# Editing a nanobody against an archaeal HTH hxlR-type domain-containing protein

The target is an HTH hxlR-type domain-containing protein from Archaea.

Target sequence: MVPHSHGNGVCNCPIETSMVHIGRKWSINILRDLFSGRKRFKDFLDANPKLSTKMLSARLKELERDRFIEKKVVSTTPLIAEYGLTQKGRALDRILYELSVFSINHCCDEVGRLTPAQKEKALSEVREMLGL

Starting nanobody sequence: QVQLQESGGGLVQPGGSLRLSCAASGSFFFVAHAGWYRQAPGKQREPVAISYSDGSTEYAEPVKGRFTISRDNAQNKVYLQMNSLKPEDTAVYYCWLLSQLSPDPSWGQGTQVTVSS

In silico complex, binder last:
Amino acid sequence: MVPHSHGNGVCNCPIETSMVHIGRKWSINILRDLFSGRKRFKDFLDANPKLSTKMLSARLKELERDRFIEKKVVSTTPLIAEYGLTQKGRALDRILYELSVFSINHCCDEVGRLTPAQKEKALSEVREMLGL
Amino acid sequence: QVQLQESGGGLVQPGGSLRLSCAASGSFFFVAHAGWYRQAPGKQREPVAISYSDGSTEYAEPVKGRFTISRDNAQNKVYLQMNSLKPEDTAVYYCWLLSQLSPDPSWGQGTQVTVSS
């Protein structure tokens, strides 16, 4: 079988190969924000106050180069660009969902104050955002 | 999506305390940032306190040391403890949050705080 990955060479571990694309600082945050309906440069900065403009620009260029997102100019007077997920980018929906499952069950309820119904409501909201 | 309702406002004398509460209709686990803004008559709405997703907080200089923001993710609430109130704190206080699940921030209807001299 001939490997076809050129971003990180031969796939020795699929988990590690995935992390090449989504494991850069801020990358998964930007992808999450696109699922939520954010699409303009300022929207990403507002959602992530510690994210610098230089870092956001770099992450968006990398995600676009790797075909997770696409940029579209929607106005030239004034210049307005919007970002959206490609079909490849949208394939991350289940990963984001499972991260939420892990966090709600193992990180956000350390003292057992959440009922099963509260956990399910939270996960239902994530599924709605992700289109699942 | 998320609807916010403030409570706990009212009339208080200078030096007094109030605790504002904000109840959210959606799950608070996806709240990136939550906070309080205020608007005095004839002035622009201004930030008062913000609770960030990483647990850090930020306060406007006039309220630093007197106000404390906190949140209870299990109860879907954010609070503003206001101590040592001054007439200058008189304003409508608005709960505000930015969800990781929605592109737009949510605002409450506001609760009046009046500090009479």

All structures and binding outcomes here are computed, and none is measured.

## 1. Mutant L101N

Adding L101N to the binder should make binding much weaker. Leu101 (numbered sequentially along the chain, as are all residues here) sits in the binder's third binding loop, CDR3, and rests against the target's Glu125 and Met129. With asparagine, the binder has no reliably predicted placement. Asparagine is close to leucine in size but polar, so the likely cause is the loss of a hydrophobic anchor. The starting design remains the parent sequence, on which the next edit is made.

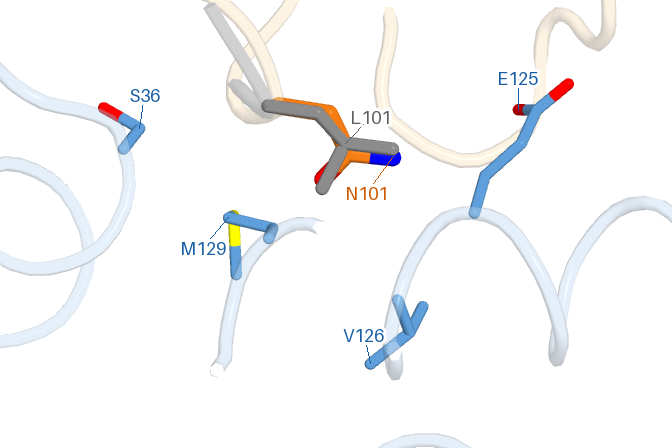
L101N, with the old side chain in gray, the new one in orange, and target residues Ser36, Glu125, Val126 and Met129 in blue. Throughout, dashed lines are the polar contacts of just the one model drawn; the description keeps to bonds found in a majority of the models.

## 2. Mutant D54G

After D54G, the predicted affinity for the target is about the same. Asp54, in the binder's CDR2, forms a salt bridge with the target's Lys50, whereas glycine makes no lasting contact. The bridge apparently contributes little, as is common when water competes for both charges. The edit is not kept.

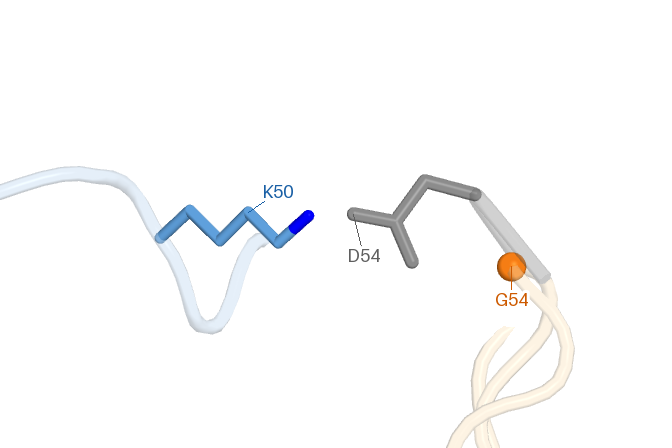
D54G beside the target's Lys50.

## 3. Mutant S56D

Should S56D be made, recognition of the target is expected to continue essentially unaltered. Ser56 in CDR2 has no stable partner, and aspartate gives it a salt bridge to the target's Lys50. Elsewhere, binder Phe29 gains contact with target Ala122, while binder Ala74 loses a backbone hydrogen bond to target Gln118. These changes bring no net benefit, and the parent sequence stands.

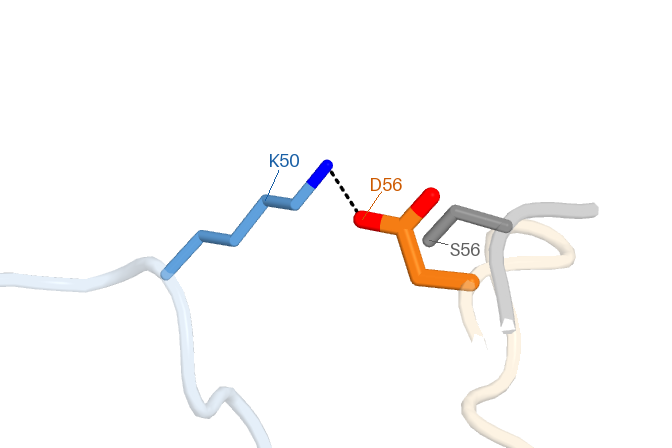
S56D near the target's Lys50.

## 4. Mutant Q100L

Q100L, within the binder's CDR3, is predicted to favor binding to the target. Gln100 lies against the target's Arg32. Leucine keeps that contact and adds a backbone hydrogen bond to target Arg38. Its side chain cannot form hydrogen bonds, so it may help by fitting the nonpolar stem of Arg32 and settling the loop's main chain.

The gain comes even though binder Ser27 leaves target Ala122 and binder Asp72 loses its salt bridge to target Arg113. Q100L joins the parent sequence.

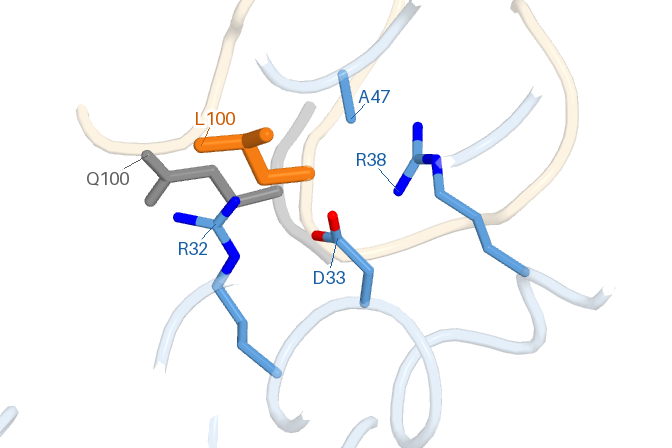
Q100L among target residues Arg32, Asp33, Arg38 and Ala47.

## 5. Mutant S102R

S102R makes modelled binding stronger. Serine and arginine at this CDR3 position form the same backbone hydrogen bond to the target's Arg38. The visible change is in the binder's CDR1, where Phe28 settles against target Lys121, Ala122 and Glu125, while binder Ser25 and Ser27 give up their hydrogen bonds to that helix. The arginine side chain gains no partner of its own, so the local contacts do not explain the improvement. S102R is carried forward.

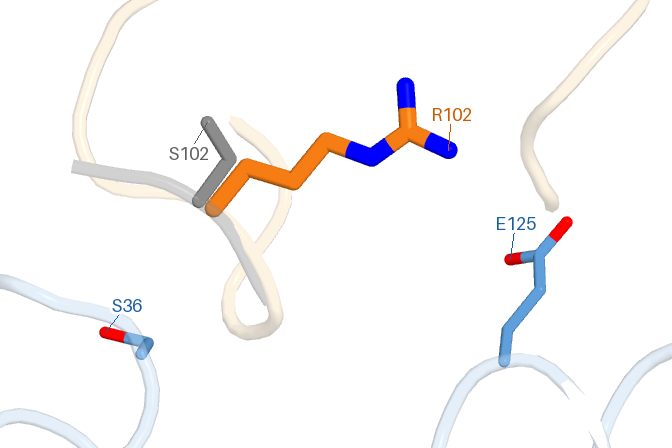
S102R with target residues Ser36 and Glu125.

## 6. Mutant L98P

The predicted outcome of L98P is a large loss of binding to the target. Leu98 in CDR3 leans on the target's Asp46, whereas proline only grazes target Arg38. Binder Phe28 also loses its contacts, and gains elsewhere, including a salt bridge from binder Asp104 to target Arg38, do not compensate. Proline restricts the backbone and lacks an amide hydrogen, so it plausibly distorts the stretch of CDR3 that follows. Leucine stays.

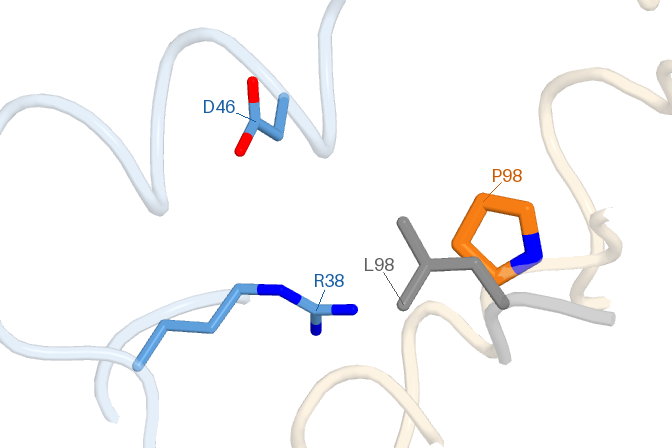
L98P with target residues Arg38 and Asp46.

## 7. Mutant L101V

Adding L101V to the binder should make binding weaker. In the parent sequence, Leu101 reaches the target's Glu125, Val126 and Met129, but valine reaches only Met129. Binder Phe28 loses its hold on the same helix, although binder Ser27 gains a hydrogen bond to target Glu125 and binder Arg102 a salt bridge to target Glu128. Taken with L101N, this suggests that the position needs reach as well as hydrophobicity. The edit is dropped.

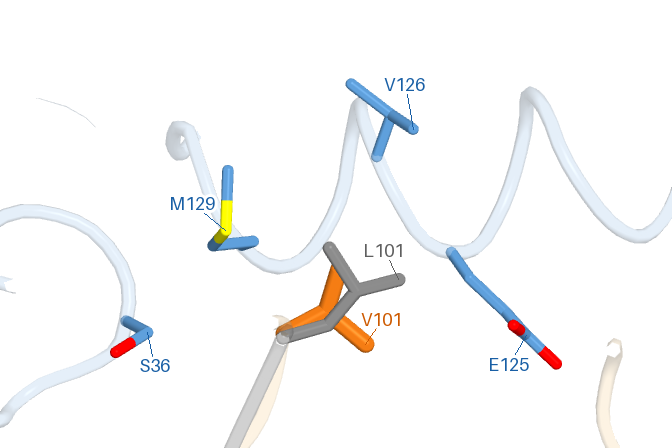
L101V with target residues Ser36, Glu125, Val126 and Met129.

## 8. Mutant F28P

After F28P, the computed affinity is about the same. Phe28 in CDR1 covers the target's Lys121, Ala122 and Glu125, and proline still meets Ala122 and Glu125. Binder Ser27 gains a hydrogen bond to that glutamate, while binder Leu98 parts from target Asp46. A compact nonpolar ring seems to serve here about as well as an aromatic one. The parent sequence keeps Phe28.

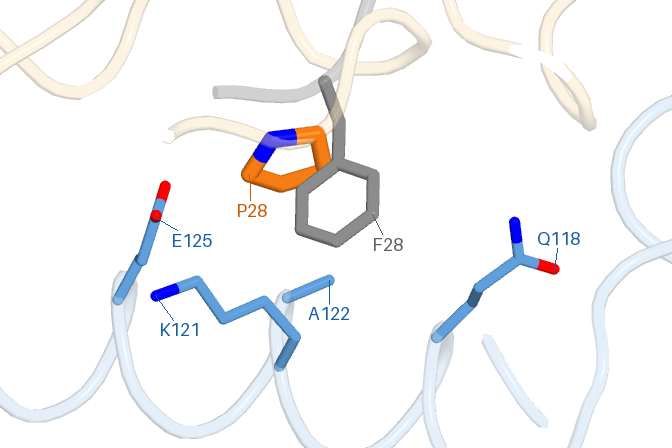
F28P against target residues Gln118, Lys121, Ala122 and Glu125.

## 9. Mutant R102Q

Should R102Q be made, recognition of the target is predicted to stay much as it is. Glutamine preserves the backbone hydrogen bond to the target's Arg38. Binder Phe28 loses its contacts, and binder Ser25 and Ser27 recover their hydrogen bonds to target Lys121 and Glu125, respectively.

This mutant sheds light on S102R, whose benefit seems to require neither the positive charge nor the placement of Phe28. A longer polar side chain may simply suit the loop better than serine. Arg102 is retained.

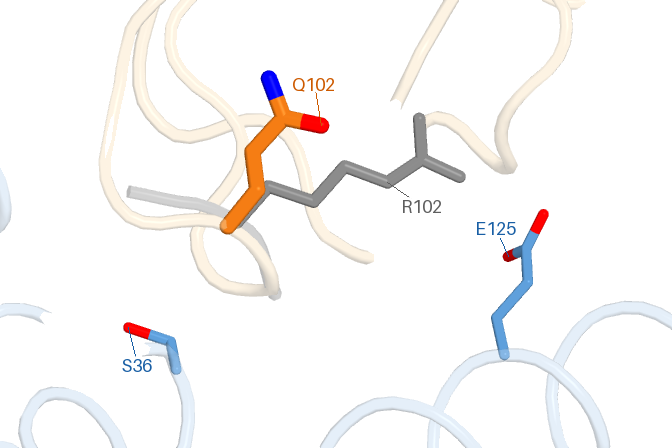
R102Q with target residues Ser36 and Glu125.

## 10. Mutant H33N

H33N, within the binder's CDR1, is predicted to disfavor binding. His33 hydrogen-bonds to the backbone of the target's Ala47 and presses against both that residue and target Pro49. Asparagine keeps the hydrogen bond but loses the packing, which suggests that the surface of the histidine ring matters in addition to its polar atoms. The parent sequence is unchanged.

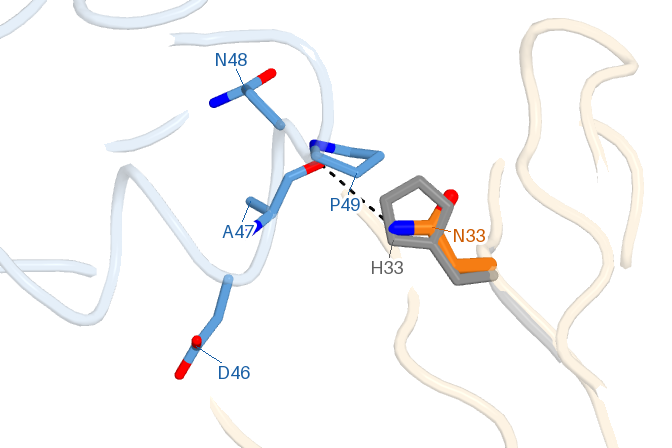
H33N beside target residues Asp46, Ala47, Asn48 and Pro49.

## 11. Mutant S56R

S56R makes predicted binding no different to speak of. Binder Ser56 only brushes the target's Lys50. Arginine lies along that lysine, adding contact but bringing like charges together. The effects may cancel, though the equally neutral aspartate suggests that this position just has little influence. Serine remains.

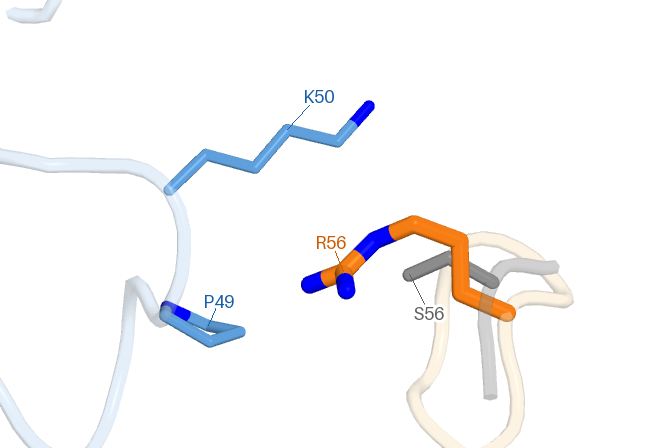
S56R near target residues Pro49 and Lys50.

## 12. Mutant F30L

The computed outcome of F30L is no real change in binding. Phe30 in CDR1 nestles against the target's Leu114 and Ala122. Leucine meets target Cys108 instead, and binder Phe28 slips off target Glu125. This largely nonpolar patch appears able to accommodate a different hydrophobic side chain. The edit is not carried forward.

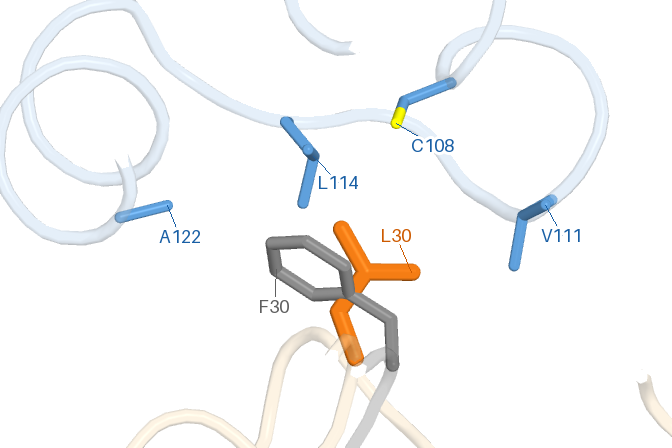
F30L among target residues Cys108, Val111, Leu114 and Ala122.

## 13. Mutant V31M

Adding V31M to the binder should make binding tighter. Val31 in CDR1 makes no persistent contact, whereas methionine reaches the target's Ala122. Alanine's small side chain leaves room on the helix surface, and the longer, flexible methionine probably fills it and buries more nonpolar area. V31M enters the parent sequence.

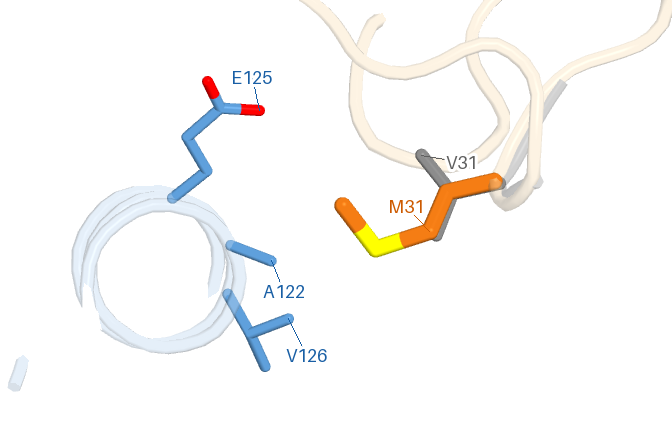
V31M facing target residues Ala122, Glu125 and Val126.

## 14. Mutant P103Y

After P103Y, the predicted affinity for the target is lower. Pro103 in CDR3 sits against the target's Gly37 and Arg38. Tyrosine keeps those contacts, reaches target Asp43 and forms a main-chain hydrogen bond with the backbone of target Ser36, but binder Leu98 loses touch with target Asp46. Proline may be holding CDR3 in a useful shape, a service that the added contacts do not replace. Pro103 stays.

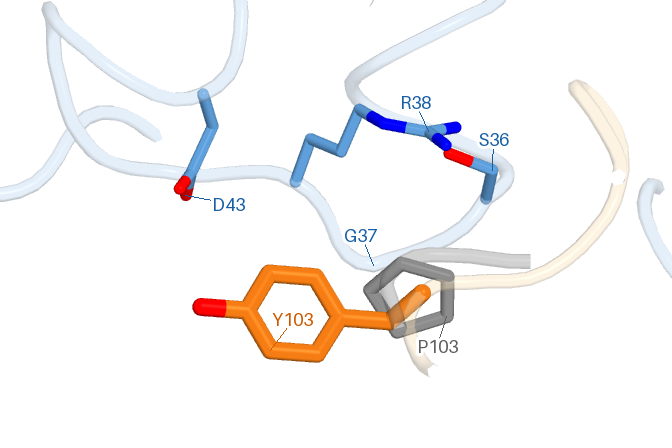
P103Y with target residues Ser36, Gly37, Arg38 and Asp43.

## 15. Mutant L100V

Should L100V be made, recognition of the target is expected to deteriorate. Binder Leu100 now spans the target's Arg32 and Ala47. Valine retains the Arg32 contact and the backbone hydrogen bond to target Arg38 but falls short of Ala47. A new contact between the binder's framework residue Asn73 and target Val111 does not make up for this. As at position 101, leucine's extra length seems to count, and leucine is kept.

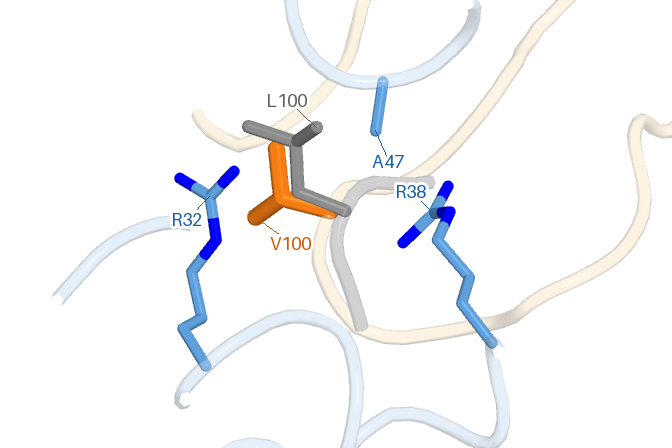
L100V with target residues Arg32, Arg38 and Ala47.

## 16. Mutant F30H

F30H, within the binder's CDR1, disfavors modelled binding. In the current parent sequence, Phe30 touches the target's Ile104, Leu114 and Ala122, while histidine makes only glancing contact with target Val111. Since leucine is tolerated here and the more polar histidine is not, hydrophobicity appears to matter more than having a ring. The edit is discarded.

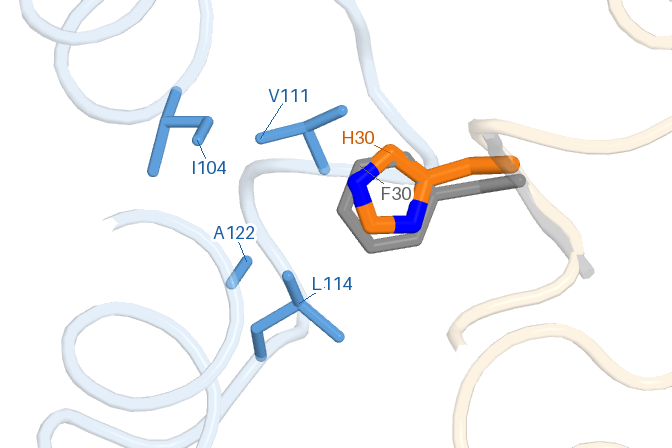
F30H among target residues Ile104, Val111, Leu114 and Ala122.

## 17. Mutant Y52I

Y52I leaves predicted binding about as strong as before. Tyrosine and isoleucine at this CDR2 position both rest on the target's Pro49. Binder Ser56 gains a hydrogen bond to target Lys50, and binder Leu100 loses contact with target Ala47. Either side chain apparently offers the proline enough nonpolar surface. The parent sequence keeps Tyr52.

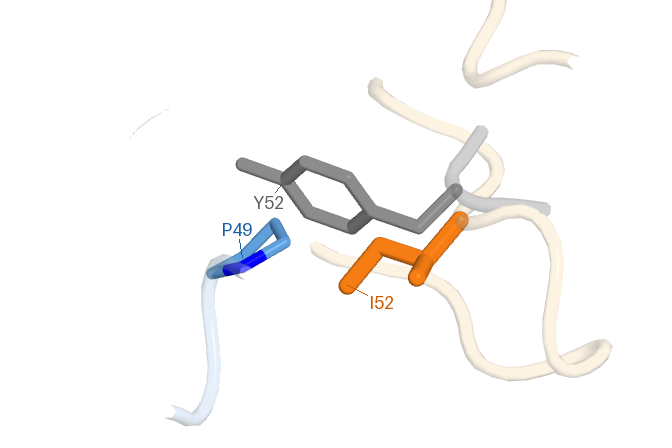
Y52I against the target's Pro49.

## 18. Mutant S56D on the current parent sequence

The expected outcome of S56D is again no real change in binding. Aspartate turns the faint contact between binder Ser56 and target Lys50 into a salt bridge, whose attraction may be offset by the cost of stripping water from the charges. The edit is not kept.

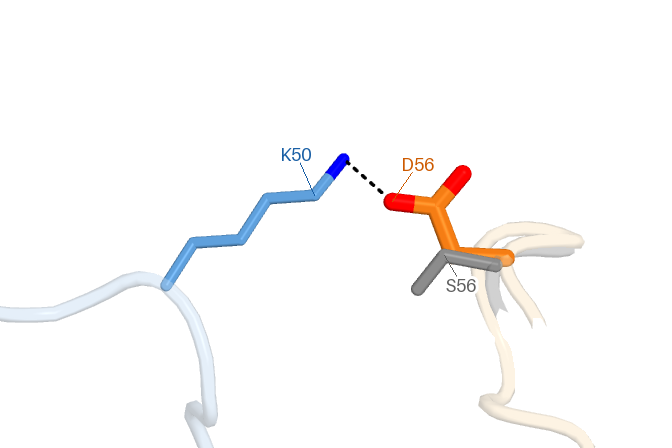
S56D beside the target's Lys50.

## What this target wants from a binder

The best design carries V31M+Q100L+S102R. It is predicted to bind far better than the starting nanobody, and its interface is modelled with confidence.

Final sequence: QVQLQESGGGLVQPGGSLRLSCAASGSFFFMAHAGWYRQAPGKQREPVAISYSDGSTEYAEPVKGRFTISRDNAQNKVYLQMNSLKPEDTAVYYCWLLSLLRPDPSWGQGTQVTVSS

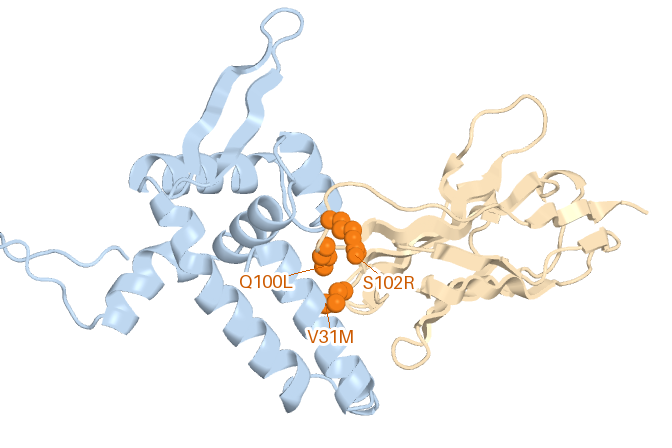
The final complex, with the target in pale blue, the binder in pale orange and the side chains changed by V31M+Q100L+S102R as orange spheres.

The predictions favor a CDR3 with leucines at positions 100 and 101, the first against the target's Arg32 and Ala47 and the second against its Glu125, Val126 and Met129. The backbone of binder residues 99, 100 and 102 hydrogen-bonds to target Arg38, flanked by the binder's Leu98 and Pro103. At position 102, arginine does better than serine, and glutamine does about as well as arginine.

In CDR1, the predictions favor a hydrophobic residue at 30, methionine at 31 to reach target Ala122, and histidine at 33 to combine packing with a hydrogen bond to target Ala47. The binder has more freedom at 28, which accepts proline, and at 52 in CDR2, which accepts isoleucine.

They disfavor shortening binder Leu100 or Leu101 to valine, polar replacements at 30 or 101, proline at 98 and tyrosine at 103. Making or breaking salt bridges to target Lys50 changes little. Predicted binding appears to depend most on nonpolar side chains long enough to reach the target and on preserving the shape of CDR3.